Scientist: The surface this nanobody covers on FabZ, a 3-hydroxyacyl-[acyl-carrier-protein] dehydratase from Burkholderiales, is a largely hydrophobic stretch of helix flanked by loops and a strand.

The target sequence is: MNEPAVHLTRRVAHDHPAFAGHFPGQPLWPGVLLLAEVMEALQAAPALAARLGERPTLAQAKFLAPVGPGDTLVVLLYDEPRGLRFELRRGEVLAASGLLLPEAAA

The starting nanobody is: EVQLVESGGGLVQPGRSLTLSCAASGFISRYGVMGWYRQAPGKQRELVAAIFSGIIIQADSVKGRFTISRDNAKNSIYLQMNSLRPEDTALYYCALDQGDIAAIRAGNPDYWGQGTQVTVSS

A model of the two together, with the target as the first chain:
Amino acid sequence: MNEPAVHLTRRVAHDHPAFAGHFPGQPLWPGVLLLAEVMEALQAAPALAARLGERPTLAQAKFLAPVGPGDTLVVLLYDEPRGLRFELRRGEVLAASGLLLPEAAA
Amino acid sequence: EVQLVESGGGLVQPGRSLTLSCAASGFISRYGVMGWYRQAPGKQRELVAAIFSGIIIQADSVKGRFTISRDNAKNSIYLQMNSLRPEDTALYYCALDQGDIAAIRAGNPDYWGQGTQVTVSS
């Protein structure tokens, strides 16, 4: 359980369209975009993605540090019995973390 | 500027179902989060459910009974409320935030609707 099922690195573009519309004085990625990066990274682990389903539930989310232009974002996904635990790191700094659970029956 | 229009509230008997709708207009970020809050008399407004990019946040008190869905083409969300109970009686508000999940979880989204009343009573 100490090793991530997915370990990816993504660069945050200086001109990413999210910066202009959301935080014009201090351009930062919104939390939804950070979670979208988690979902993109999940494609590298198809078995885990299949267990979560198309509409996973966000059980926990912490947004601990900003992510801005030019940052390098490390995306770590851990396959756990309850679901997917994720961490988003900017260098050594934990920027976000949380837990996604499989969708409960509707 | 964003405007949110709720509909579908009403008086229903316990055990019955009701579907709420919310249509959003104006500028909506592609990172927009839409959700439902409710406020019962004498209580604080609480998050019921929110949806963004297929990911769902849902209150434990409605788990298994309420289902949120979103139609991105219509910028609309829906709340299917099954097995309604008297304690579900509240003013239900649609809300939208342009991308801040923490704001949604804290009950401080960018925009609020005017609310639609749901009353569950014999």

Numbering runs sequentially along each chain, without an antibody scheme. What does V33I+I101V, in CDR1 and CDR3, do?

Colleague: All the structures and binding effects here are computed by a model, not measured. Predicted affinity rises, and this mutant becomes the working design. The binder's Ile33 still packs against target Val32, while its shortened Val101 keeps target Gly31, Val32, Leu35 and Phe63. The same surfaces may simply fit better, though neither substitution can be credited alone.

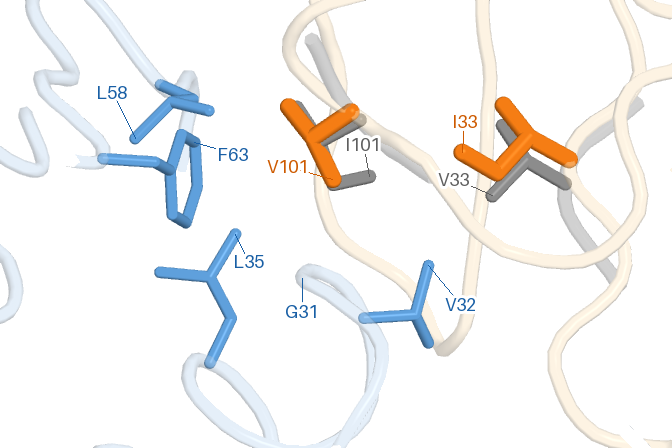
V33I+I101V is shown by target Gly31, Val32, Leu35 and Phe63, with old side chains gray, new ones orange and target residues blue. The close-ups each come from a single predicted structure, whose polar contacts are dashed; the description keeps to bonds found in a majority of the models.

Scientist: What about reversing a CDR3 charge with D100R?

Colleague: That is expected to hurt, so Asp100 stays. The aspartate grazes target His22, and arginine only brushes target Phe23. Such faint contacts don't explain the loss.

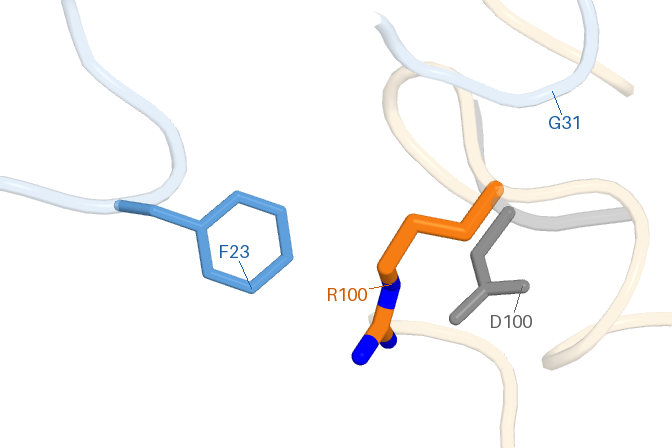
D100R is shown with target Phe23 and Gly31.

Scientist: And I55F+G99T+V101M+R105W, across CDR2 and CDR3?

Colleague: Predicted affinity falls sharply, and the mutant cannot be placed reliably. In the working design, Ile55 rests against target Met39 and Leu58, and Gly99 forms backbone hydrogen bonds with target Gly31 and Val32. Every substitution adds bulk, so crowding is plausible, but no culprit is isolated.

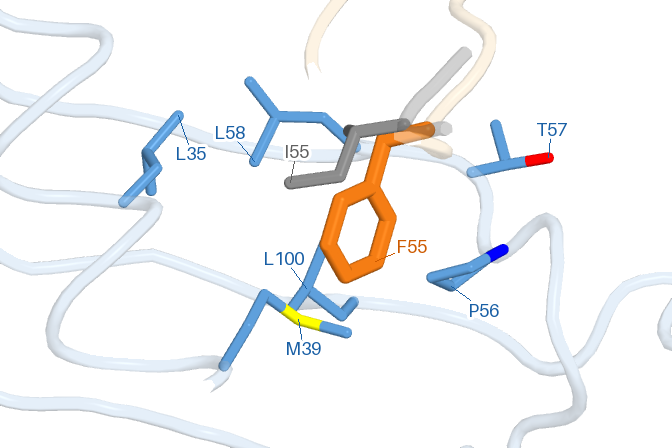
I55F is overlaid on the earlier pose, near target Leu35, Met39 and Leu58.

Scientist: How does G32S, in CDR1, fare?

Colleague: It is predicted to be beneficial and joins the working design. Neither glycine nor serine holds a lasting contact with the target. Serine might restrain the loop, but the contacts offer no explanation.

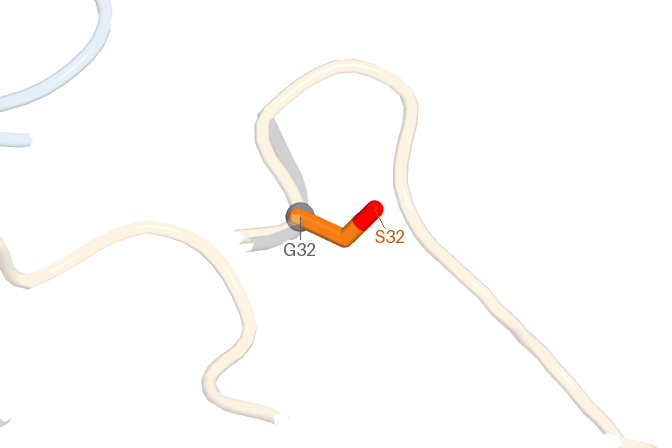
G32S is shown with no target residue close enough to draw.

Scientist: What happens with F52Y+S53K+G54S+R105L, mostly in CDR2?

Colleague: The combination is predicted to be neutral and isn't kept. The binder's Tyr52 retains target Val32 but loses Leu35, while its Ile55 shifts from target Leu58 to Leu35. Lys53 gives up a light touch on target Val32. Ser54 gains a hydrogen bond to the backbone of target Glu54, whereas Leu105 loses arginine's bond to that of Ala59. Gains and losses may cancel.

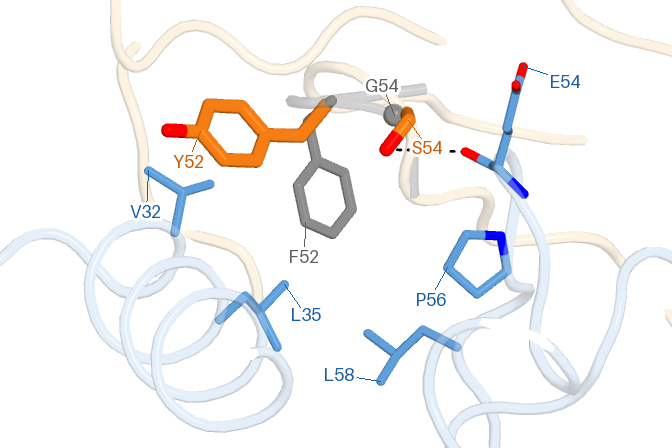
F52Y+G54S is shown with target Val32, Leu35 and Glu54.

Scientist: And trimming a CDR3 side chain with Q98A?

Colleague: Predicted affinity decreases, so Gln98 remains. It has no stable target partner, and alanine merely grazes target His22. However, the binder's Tyr31 comes away from target Pro30 and Val32, suggesting that glutamine supports CDR1 indirectly.

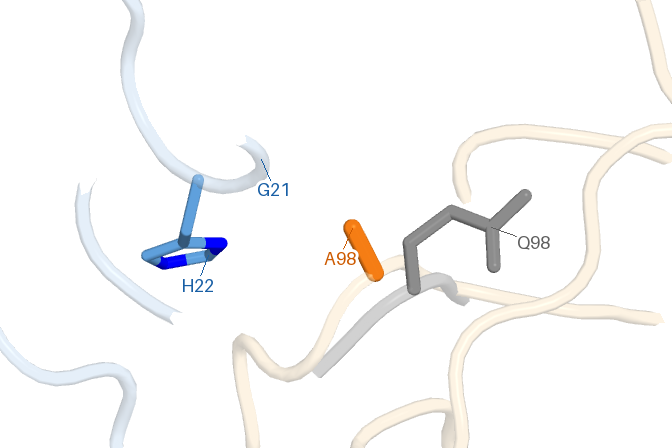
Q98A is shown with target Gly21 and His22.

Scientist: What of F52L+G54R+Q58L+G99K, in CDR2 and CDR3?

Colleague: It is expected to hurt badly and is dropped. The binder's Leu52 keeps phenylalanine's partners, its Leu58 stays free of the target, and Arg54 gains hydrogen bonds to the target backbone at Gly53 and Glu54. Lys99, though, trades glycine's bonds with target Gly31 and Val32 for contact with His22, and Tyr31 loses target Pro30. Losing that backbone anchor may outweigh the gains.

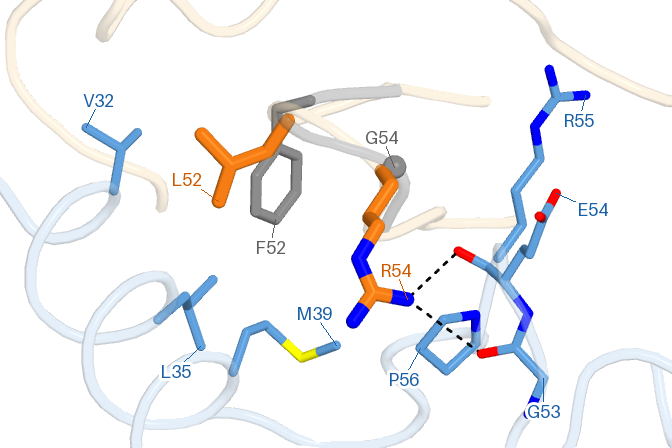
F52L+G54R is shown with target Val32, Leu35, Gly53 and Glu54.

Scientist: How about F27N+I57V, in CDR1 and CDR2?

Colleague: Predicted affinity falls, and neither is kept. Asn27 loses the aromatic packing against target His22, while Val57 still meets target Leu58 with a smaller side chain. Either loss of hydrophobic surface could be responsible.

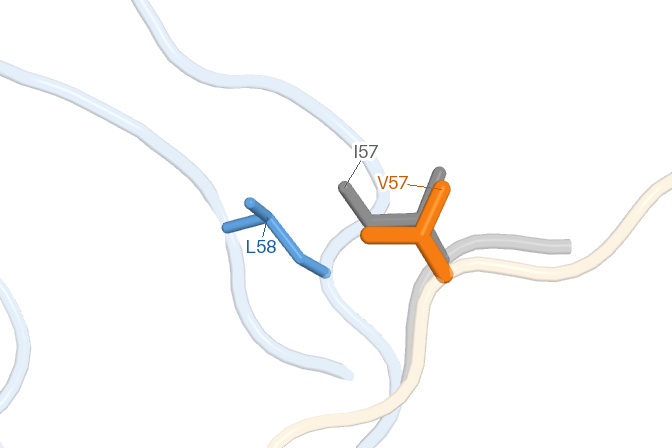
I57V is shown with target Leu58.

Scientist: What does Y31N+G99Y+V101L+R105L do in CDR1 and CDR3?

Colleague: Predicted affinity is about unchanged, so the working design stands. Tyr31 normally covers target Ala18, Pro30, Val32 and Leu33. Asn31 keeps only Leu33, but the binder's new Tyr99 covers that whole patch, so one ring may stand in for the other. Gly99's backbone bonds disappear, Leu101 retains only target Phe63, Leu105 loses target Ala59, and Ser53 picks up target Ala36.

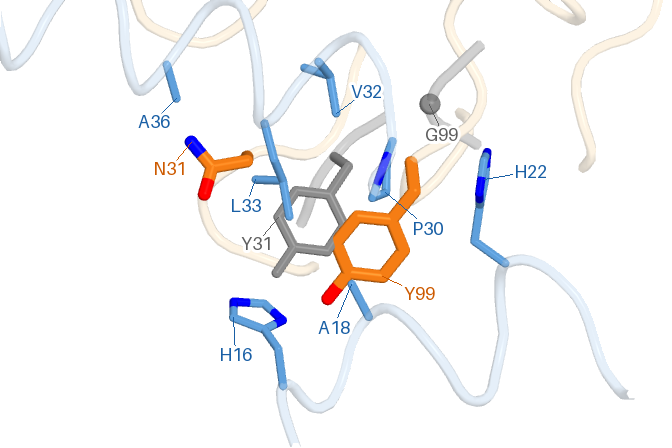
Y31N+G99Y is shown with target Ala18, Pro30, Val32 and Leu33.

Scientist: And I57R, in CDR2?

Colleague: It is predicted to be strongly deleterious, so Ile57 stays. Isoleucine lies against target Leu58, whereas the mutant has no dependable binding position. A long, charged side chain probably suits that nonpolar spot poorly.

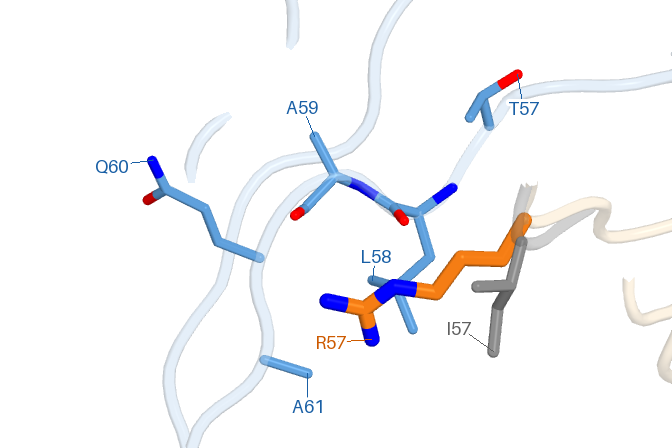
I57R is overlaid on the earlier pose, beside target Thr57 through Ala61.

Scientist: What about F52T+V101L, in CDR2 and CDR3?

Colleague: Predicted affinity decreases steeply, and the pair is discarded. The small, polar Thr52 loses target Leu35, Leu101 loses target Gly31 and Val32, and Tyr31 slips off target Pro30 and Val32. Packing around the helix seems to unravel. Leu101 also appears in a neutral mutant, which casts suspicion on Thr52 without isolating it.

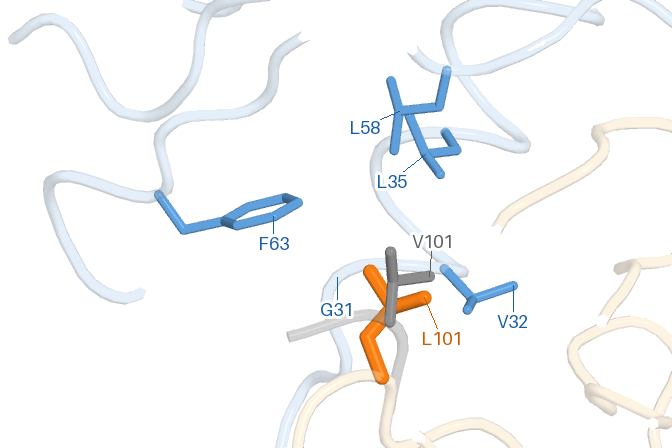
V101L is shown with target Gly31, Val32, Leu35 and Phe63.

Scientist: And V101T by itself?

Colleague: That is expected to hurt greatly, so Val101 remains. Valine sits against target Gly31, Val32 and Phe63, while the threonine mutant yields no trustworthy arrangement. The two are similar in shape, so the likely cost is burying a hydroxyl among nonpolar groups.

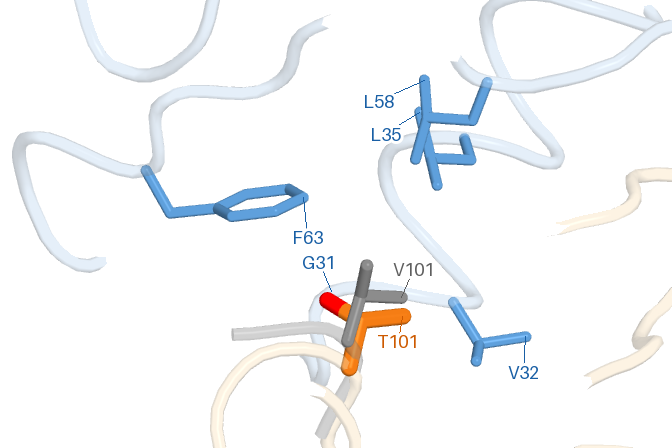
V101T is shown with target Gly31, Val32 and Phe63.

Scientist: Does A106S, in CDR3, change anything?

Colleague: It is predicted to be neutral and isn't carried forward. Neither side chain engages the target consistently, which may be why the hydroxyl is tolerated.

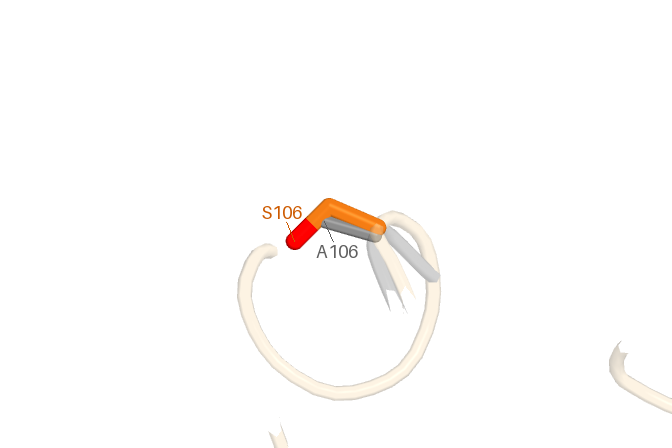
A106S is shown with no target residue near enough to draw.

Scientist: How does Y31N+F52P+G54Y+R105K, spanning all the CDRs, come out?

Colleague: Predicted affinity falls a long way, and the mutant is set aside. Its placement is too uncertain to read new contacts. It removes the Tyr31 and Phe52 rings from around target Val32, and proline may distort CDR2, but the individual effects can't be separated.

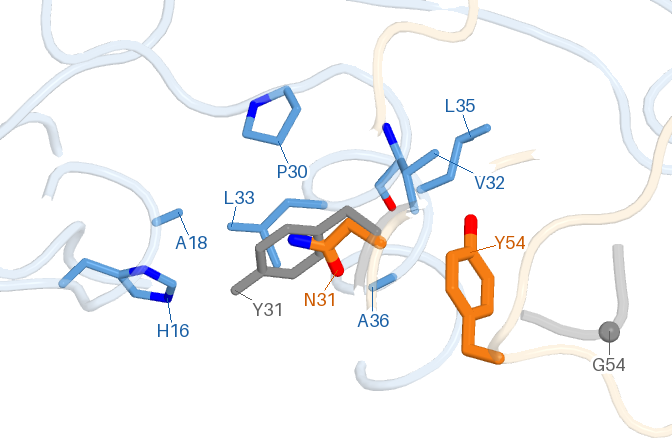
Y31N+G54Y is overlaid on the earlier pose, with target Ala18, Pro30, Val32 and Leu33.

Scientist: What about R105H, in CDR3?

Colleague: This is predicted to be deleterious and isn't adopted. Arginine donates a hydrogen bond to the backbone of target Ala59, while the shorter histidine only skims target Leu58 and Ala61. Losing that bond may matter when nothing compensates, although the neutral mutants with Leu105 lack it too.

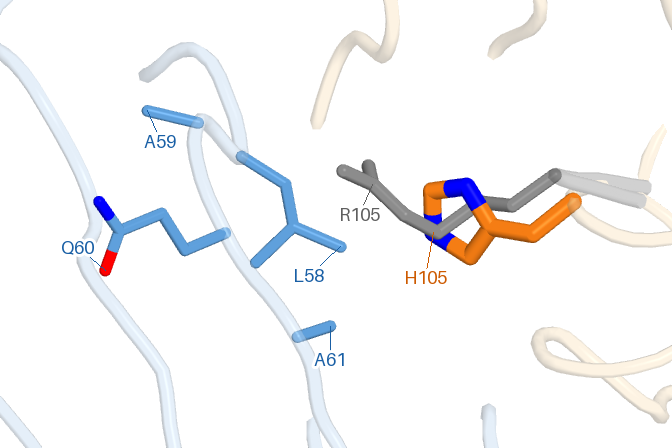
R105H is shown with target Leu58 through Ala61.

Scientist: And G54S+A102D+R105L+N108S, in CDR2 and CDR3?

Colleague: Predicted affinity increases, making this the working design. Asp102 packs against target Phe63, which alanine only brushes, and the unchanged Asp100 gains a hydrogen bond to target His22. Ser54 lightly touches target Met39 as well as Glu54 through Pro56, Leu105 exchanges the Ala59 bond for a glancing contact with target Ala61, and position 108 stays unengaged. CDR3 may be better seated, but the credit belongs to the set.

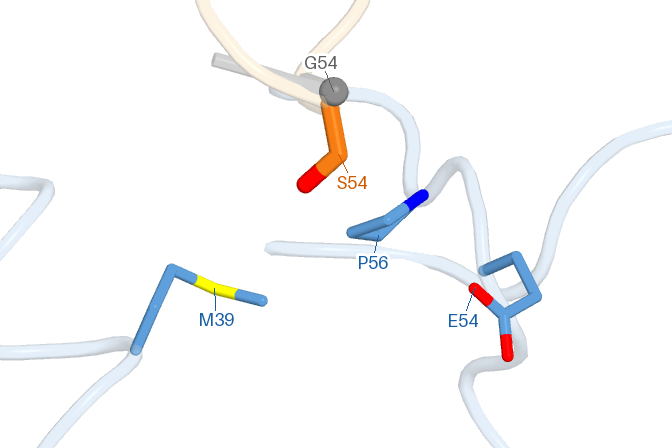
G54S is shown with target Met39, Glu54 and Pro56.

Scientist: Which design is best overall?

Colleague: That one, carrying G32S+V33I+G54S+I101V+A102D+R105L+N108S. Its predicted affinity is far above the starting nanobody's, and its interface is modelled with confidence.

Its sequence is: EVQLVESGGGLVQPGRSLTLSCAASGFISRYSIMGWYRQAPGKQRELVAAIFSSIIIQADSVKGRFTISRDNAKNSIYLQMNSLRPEDTALYYCALDQGDVDAILAGSPDYWGQGTQVTVSS

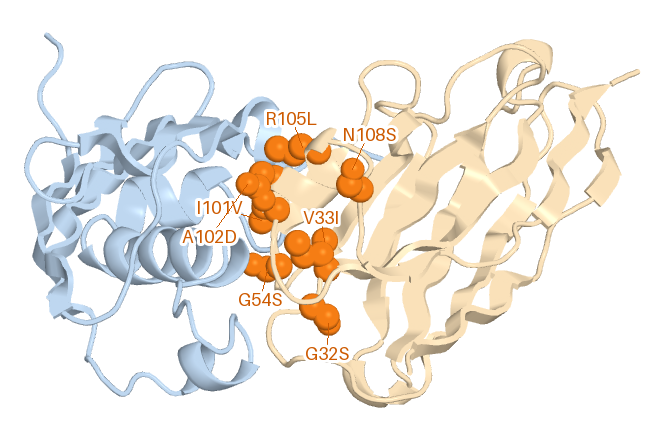
The final complex shows the target in pale blue and the binder in pale orange, with side chains that differ from the start as orange spheres.

Scientist: So what does this target want from a binder?

Colleague: The predictions favor hydrophobic packing held in register by backbone hydrogen bonds. That means aromatic Tyr31 over target Ala18, Pro30, Val32 and Leu33, with Ile33 and Phe52 also against Val32. Aliphatic Ile55 and Ile57 cover target Leu58, and a compact, nonpolar Val101 fits between target Val32 and Phe63. Through their backbones, Gly99 bonds to target Gly31 and Val32, Ile56 to target Pro56 and Leu58, and framework Ile68 to target Arg55. Asp100 and Asp102 add contacts with target His22 and Phe63, and the binder's Ser32 and Gln98 are favored despite lacking steady partners.

The predictions disfavor arginine at binder positions 57 and 100, histidine at 105 and polar threonine at 101. Less certainly, because those substitutions come in groups, they argue against losing the ring at 52 or enlarging Gly99, except perhaps where a tyrosine there takes over from Tyr31.